The starting design is an antibody Fv modelled against a copper chaperone from a Xanthomonadaceae bacterium. Its heavy-chain CDR-H2 loop lies across two target helices, with CDR-H3 and the light-chain CDR-L1 gathered around one helix's end. All structures and binding effects here are computed, not measured.

Target: MEFHIDLASQAVNLEKVEQALRAIDPAALVDLDQDGRTLRIAAGLAAPELQGLLQATGLSLATGQVMQQPSVCCGGCGG

Starting design: VH: EVQLQQSGAELVRPGSSVKISCKGSGYIFTRRVMNWVKQRPGQGLEWIGQIFPLVDEANYNGKFKGKATLTADKSSSTAYMQLSSLTSEDSAVYFCASSFYGEDKTEYFWGQGTSVTVSS VL: DIVLTQSPASLTVSLGQRATISCRASESVYGFDDNYLHWYQQKPGQPPKLLIYRASNLESGIPARFSGSGSRTDFTLTINPVEADDVATYYCQQDLELPVTFGGGTKLEIK

Modelled complex:
Amino acid sequence: MEFHIDLASQAVNLEKVEQALRAIDPAALVDLDQDGRTLRIAAGLAAPELQGLLQATGLSLATGQVMQQPSVCCGGCGG
Amino acid sequence: EVQLQQSGAELVRPGSSVKISCKGSGYIFTRRVMNWVKQRPGQGLEWIGQIFPLVDEANYNGKFKGKATLTADKSSSTAYMQLSSLTSEDSAVYFCASSFYGEDKTEYFWGQGTSVTVSS
Amino acid sequence: DIVLTQSPASLTVSLGQRATISCRASESVYGFDDNYLHWYQQKPGQPPKLLIYRASNLESGIPARFSGSGSRTDFTLTINPVEADDVATYYCQQDLELPVTFGGGTKLEIK
């Protein structure tokens, strides 16, 4: 599954997010988009679990900031 | 086979603290989220919080912020919960539960429970 | 916080009958194309045991006489037919949003 997270000017501890994600899914990919405002994640976990993980690493997330993508390629494929 | 072994029953005085443990085996400890759940006698279940063991970071139910502290020791595959400033309201059975959520299903494995009794 | 309200609080049925347990959420538990509501059975002195996940999916090893239905805010656990081994307390639980919350429980007895 692919997820886009609107960071809304929050700083992200990318290393910690990546560590936590890859502990659960070793094939997980984590990336900031070109303007550093959107965190892009490809991982095999449910969206509520991803929300919990991101909150545990220090992000403040409101409903709607985590967007599950409908089976399209992320950034590298034009999405 | 996944197993969660919790520490033994605790009898403690009001105002003190207690730390209970939950040792996981039969799986890679850092690949699962450890949850803690409270159950008072004759009452329902309350989620206390969860910890991500690799990064030692936790989310808490606001009701338990300041009461519960969750930690994990990945080298011993053990999660801990410390309860502080104990009162009679903290007398309960406390469960750990390891959760894994794959793309198609969620797996939950529960410890046997740890009884905490707060009495004067 | 999403409050889950179960009804009835207790239920007495005869062996072989149908038992129906309701769970109502104060806010929708539908998100990310699914309902994040689960059903547990708990017998005295034991931890809870998962029966149904995401509203209607039967957990591995759970008898087919257990089934779940509903969506968004209204959910039902059905036991048909009820057997002696089903004497327990049943809880619904949501994990769409933190904090994770449980229903108040429904105690099933056999007369």

Numbering runs sequentially along each chain, and residues without a heavy-chain or light-chain label belong to the target. Heavy-chain Phe52 rests on a nonpolar patch between the helices, while light-chain Phe32 and Tyr36 meet Pro48.

The first trial combines heavy-chain F52L and Y101D. The phenylalanine touches target Ile24, Gly52, Leu53 and Ala56, while the tyrosine contacts Ala46 and hydrogen-bonds through its backbone to Glu49. The pair is predicted to be tolerated, and the start remains the incumbent, the best design so far. Leucine keeps only Leu53 and Ala56, but aspartate gains a backbone hydrogen bond with Ala46. New CDR-H3 contacts with Gly44 and Leu45 may help offset the lost packing.

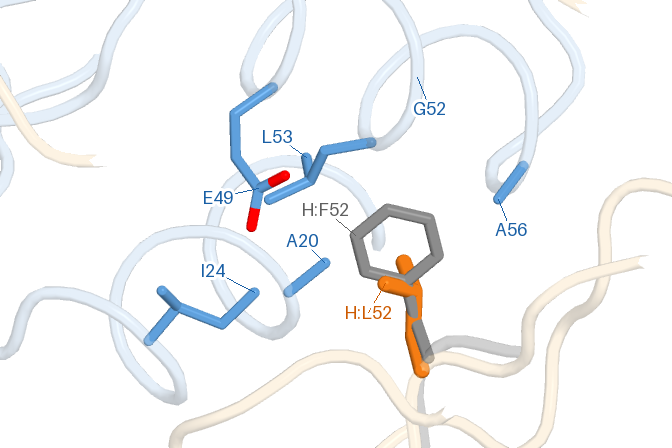
Heavy-chain F52L near Ile24, Leu53 and Ala56, with the old side chain gray, the new one orange and target residues blue. Throughout, dashed lines are the polar contacts of just the one model drawn; only those that persist from model to model count as bonds in the text.

Next come heavy-chain V33R and light-chain L98Q. The valine just grazes Glu49, and the leucine brushes Gly52 and Gln55. Predicted affinity falls sharply, and both changes are dropped. No reliable pose emerges, so contacts cannot say why, even though arginine's charge looks suited to Glu49.

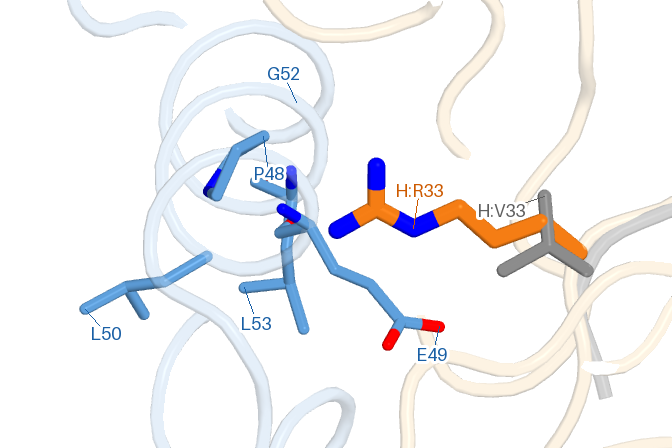
Heavy-chain V33R laid onto the incumbent's pose, near Pro48, Glu49 and Leu53.

Trial 3 pairs heavy-chain A58T, at the fringe of Ala56, with light-chain F32L, replacing a ring that lies against Ala47, Pro48, Gln51 and Gln68. By the model, this variant is far less likely to bind, and it is discarded. Its placement is uncertain. Losing the broad ring could matter, but so could the bulkier threonine.

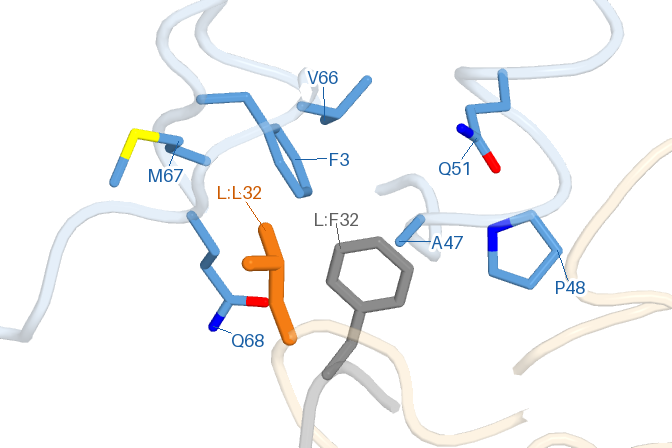
Light-chain F32L beside Ala47, Pro48, Gln51 and Gln68.

Light-chain L96I and L98R alter leucines that skim the target, the former at Pro48 and Gln51, the latter at Gly52 and Gln55. Predicted affinity holds steady, and the incumbent stays. Isoleucine remains peripheral, while arginine forms a salt bridge with Glu49 and a hydrogen bond to the Pro48 backbone. The cost of immobilizing and desolvating arginine may cancel those gains.

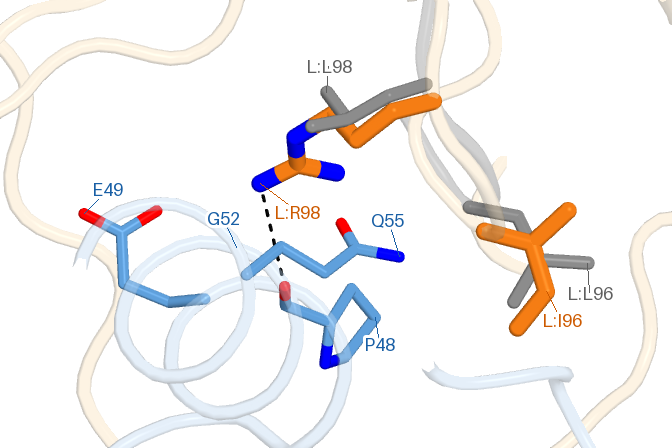
Light-chain L98R and L96I with Pro48, Glu49, Gly52 and Gln55.

Trial 5 makes heavy-chain F52I and N59D. The phenylalanine covers the nonpolar patch, and the asparagine hydrogen-bonds to the backbones of Gly52 and Ala56. Together the changes are predicted to be severely damaging and are rejected. The model offers no dependable pose, but chemistry suggests a reason: aspartate cannot donate side-chain hydrogen bonds to backbone carbonyls, and branched isoleucine is shaped unlike a flat ring.

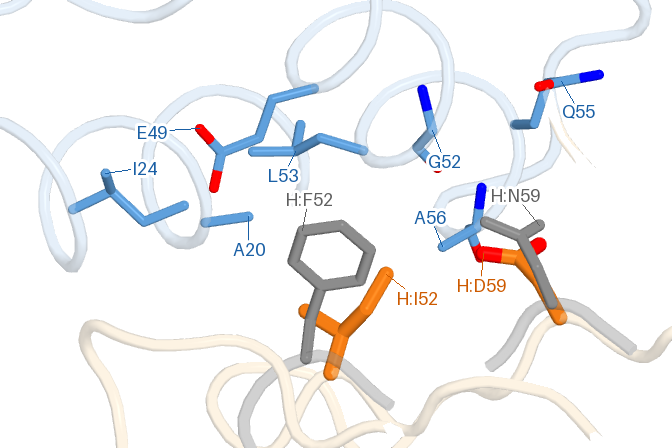
Heavy-chain F52I and N59D laid onto the incumbent's pose, near Gly52, Leu53, Gln55 and Ala56.

Light-chain F32P, tried alone, removes the ring beside Ala47, Pro48, Gln51 and Gln68. It is predicted to destabilize the complex and is set aside. With the pose unresolved, one can only suspect that this design accommodates the lost surface or stiffer loop poorly.

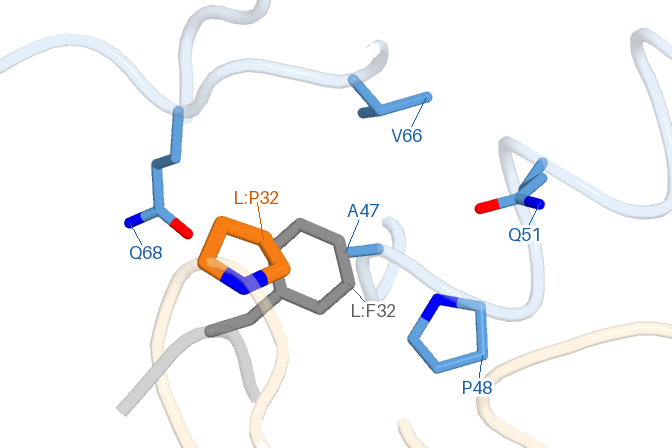
Light-chain F32P near Ala47, Pro48 and Gln68.

Trial 7 brings heavy-chain V33K and E57L. The valine hardly reaches Glu49, while the glutamate touches Ala56 and forms a salt bridge with Lys16. Predicted affinity rises sharply, making this the incumbent. Lysine now pairs with Glu49, and leucine gives up the Lys16 bridge to sit against Ala56 and Thr57. A better-placed charge pair, added nonpolar packing or both could be responsible. Lysine may fit where arginine did not, though their accompanying changes differ.

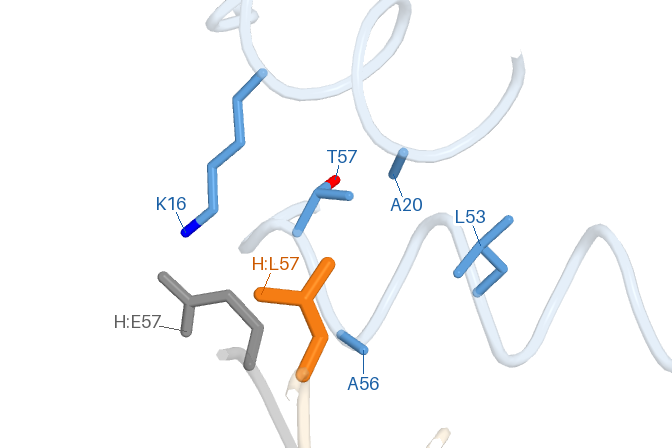
Heavy-chain E57L among Lys16, Ala56 and Thr57.

On that background come heavy-chain F52Y, whose original ring contacts Gly52, Leu53 and Ala56, and light-chain Y36F, where the tyrosine rests on Pro48. The modelled interface deteriorates, so neither is kept. Both rings retain their packing, and the new tyrosine hydrogen-bonds to the Leu53 backbone. However, light-chain Leu96 and Glu97 lose their hydrogen bonds to Thr63, which may outweigh that gain.

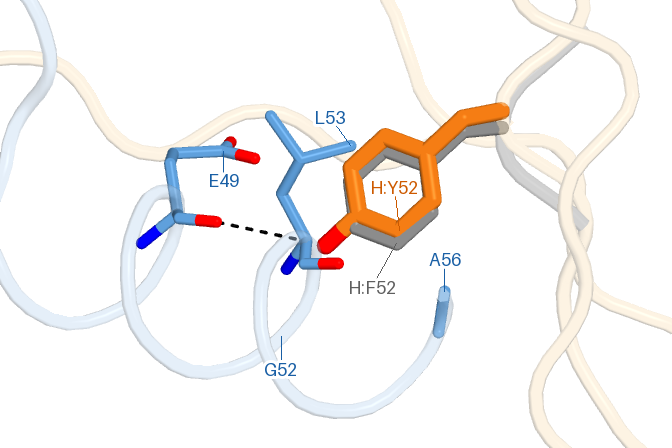
Heavy-chain F52Y with Glu49, Gly52, Leu53 and Ala56.

Trial 9 repeats light-chain Y36F at Pro48, now with heavy-chain L54S, replacing a leucine that touches Ala23 and Ile24. The combination is predicted to be tolerated, leaving the incumbent in place. Phenylalanine still meets Pro48, but serine makes only glancing contact. Elsewhere, heavy-chain Val55 gains Gln19 while heavy-chain Asn59 loses its hydrogen bond to Ala56, so gains and losses may balance.

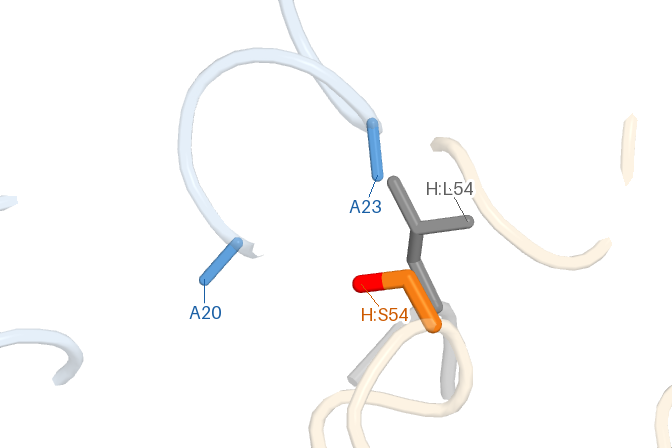
Heavy-chain L54S near Ala20 and Ala23, with the earlier binder laid onto the new pose.

Trial 10 combines heavy-chain F52Y, A58G and Y101N with light-chain F32P. In the heavy chain, the phenylalanine covers Gly52, Leu53 and Ala56, the alanine grazes Ala56, and the tyrosine contacts Pro48 and Glu49. The light-chain ring touches Ala47, Pro48, Gln51, Thr63 and Val66. The set is predicted to stabilize the complex and is carried forward whole.

The pose shifts. Heavy-chain Tyr52 reaches Ile24 and hydrogen-bonds to Glu49 and the Leu53 backbone, while heavy-chain Asn101 pairs backbone to backbone with Ala46. The glycine stays peripheral, and the proline meets Ala47 and Gln68. The new seating may explain why changes from earlier losing variants now fit, but no single change can take the credit.

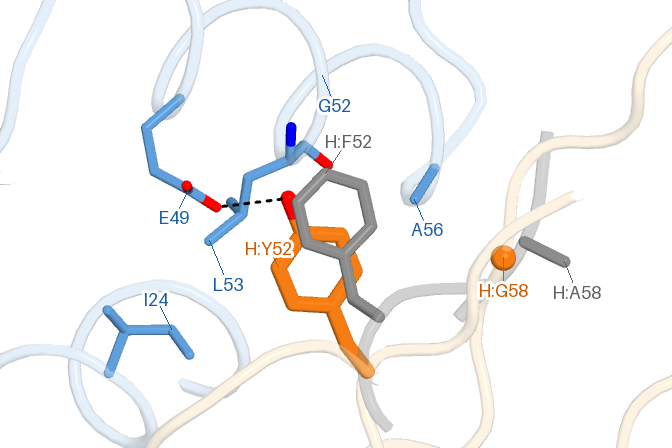
Heavy-chain F52Y and A58G with Ile24, Glu49, Leu53 and Ala56.

Heavy-chain L54S is then tried alone, at a leucine that now touches only Ala23. The change is predicted to be advantageous and joins the incumbent. The serine's backbone hydrogen-bonds to Gln19, perhaps because a smaller side chain lets the loop settle closer. In trial 9, the different pose or accompanying change may have hidden this benefit.

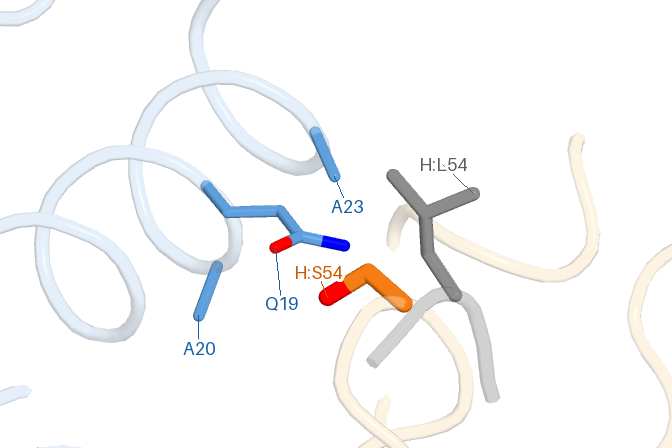
Heavy-chain L54S beside Gln19, Ala20 and Ala23.

Trial 12, heavy-chain Y52F, removes the hydroxyl that bonds to Glu49 and the Leu53 backbone. Predicted affinity is essentially unchanged, and tyrosine is retained. Phenylalanine still covers Gly52, Leu53 and Ala56, suggesting that packing matters more here than the hydroxyl's bonds, which must compete with water.

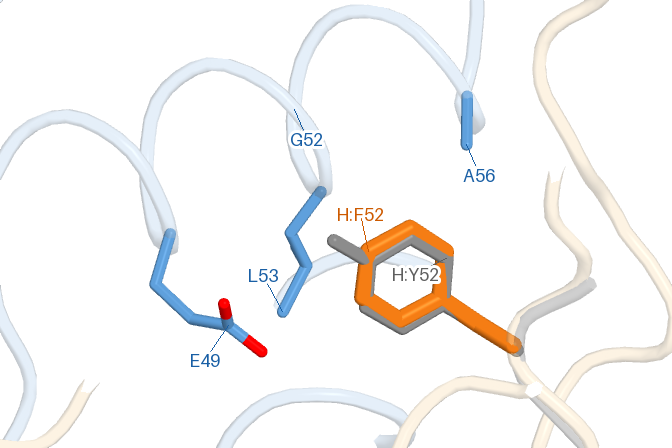
Heavy-chain Y52F near Glu49, Gly52, Leu53 and Ala56.

Heavy-chain N101L replaces an asparagine that leans on Glu49 and bonds through its backbone to Ala46 and Glu49. The modelled interface neither improves nor deteriorates appreciably, so the incumbent stands. Leucine adds contact with Pro48 and preserves the backbone bonds, which probably matter more than the side chain.

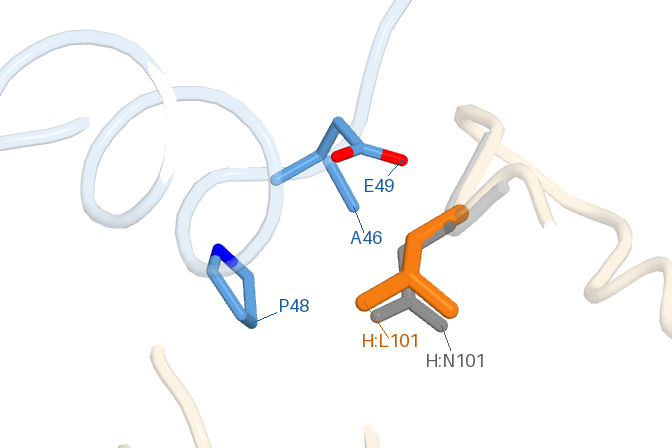
Heavy-chain N101L with Ala46, Pro48 and Glu49.

Heavy-chain N101H swaps the same asparagine, beside Ala46 and Glu49, for a polar ring. This too is predicted to be tolerated without displacing the incumbent. Histidine reproduces the asparagine's contacts, again pointing to a position that works mainly through its backbone.

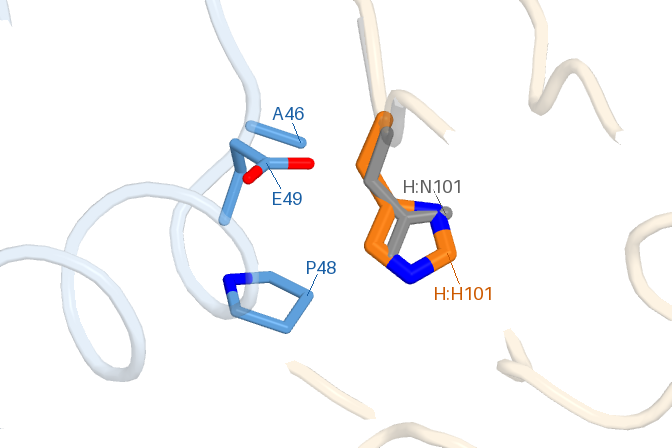
Heavy-chain N101H with Ala46, Pro48 and Glu49.

Trial 15 makes heavy-chain T30H, Y52L and N59S with light-chain L96V. The threonine brushes Ala23 and Ile24, the tyrosine covers the nonpolar patch, the asparagine bonds to Gly52 and Ala56, and the light-chain leucine touches Pro48. Predicted affinity falls steeply, and the set is rejected. There is no trustworthy pose to interpret. Leucine at heavy-chain 52 was tolerated in trial 1, whereas both variants replacing heavy-chain Asn59 fare badly, making that loss a plausible but unproven cause.

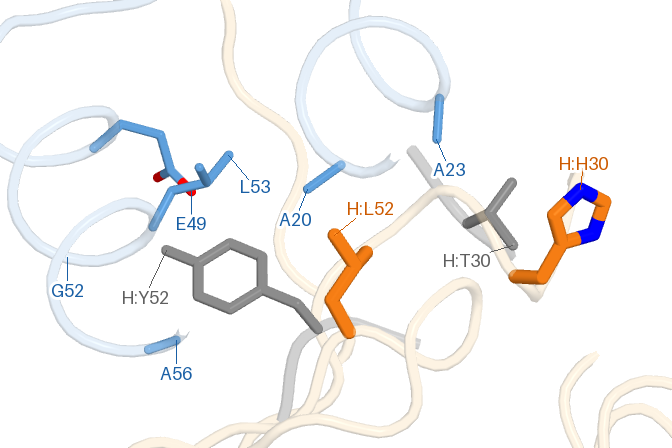
Heavy-chain Y52L and T30H laid onto the incumbent's pose, near Ala23, Glu49, Leu53 and Ala56.

The best design overall is the one from trial 11, carrying heavy-chain V33K, F52Y, L54S, E57L, A58G and Y101N with light-chain F32P. Its interface is confidently modelled, and it is predicted to be far more likely to bind than the start.

Final design: VH: EVQLQQSGAELVRPGSSVKISCKGSGYIFTRRKMNWVKQRPGQGLEWIGQIYPSVDLGNYNGKFKGKATLTADKSSSTAYMQLSSLTSEDSAVYFCASSFNGEDKTEYFWGQGTSVTVSS VL: DIVLTQSPASLTVSLGQRATISCRASESVYGPDDNYLHWYQQKPGQPPKLLIYRASNLESGIPARFSGSGSRTDFTLTINPVEADDVATYYCQQDLELPVTFGGGTKLEIK

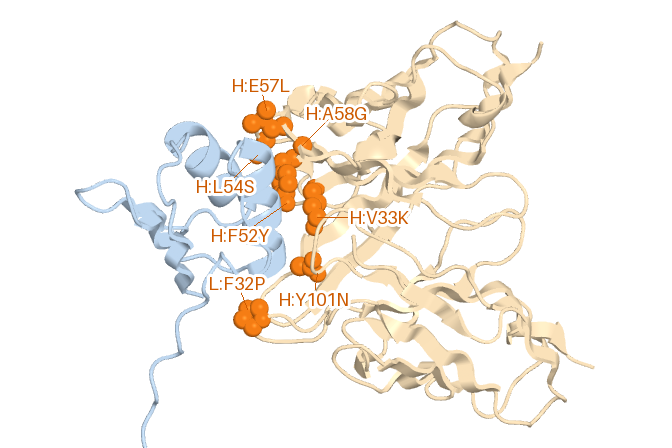
The whole complex, with the target pale blue, the binder pale orange and side chains that differ from the start as orange spheres.

For this target, the predictions favor covering the Gly52, Leu53 and Ala56 patch while offering polar partners to Glu49 and exposed backbone. In the heavy chain, that means phenylalanine or tyrosine at 52, a hydrogen-bonding asparagine at 59 and, in the final pose, a small serine at 54. Heavy-chain Lys33, facing Glu49, and nonpolar heavy-chain Leu57 are favored as a pair. Heavy-chain 101 accepts varied side chains, with its backbone engaging Ala46 and Glu49, while the light chain supplies packing around Ala47 and Pro48.

The predictions discourage replacing heavy-chain Asn59 or placing arginine at heavy-chain 33 or isoleucine at heavy-chain 52, though each warning comes from combined changes. They also discourage removing the light-chain Phe32 ring from the starting pose: proline there belongs to a favored design only when the heavy chain changes with it.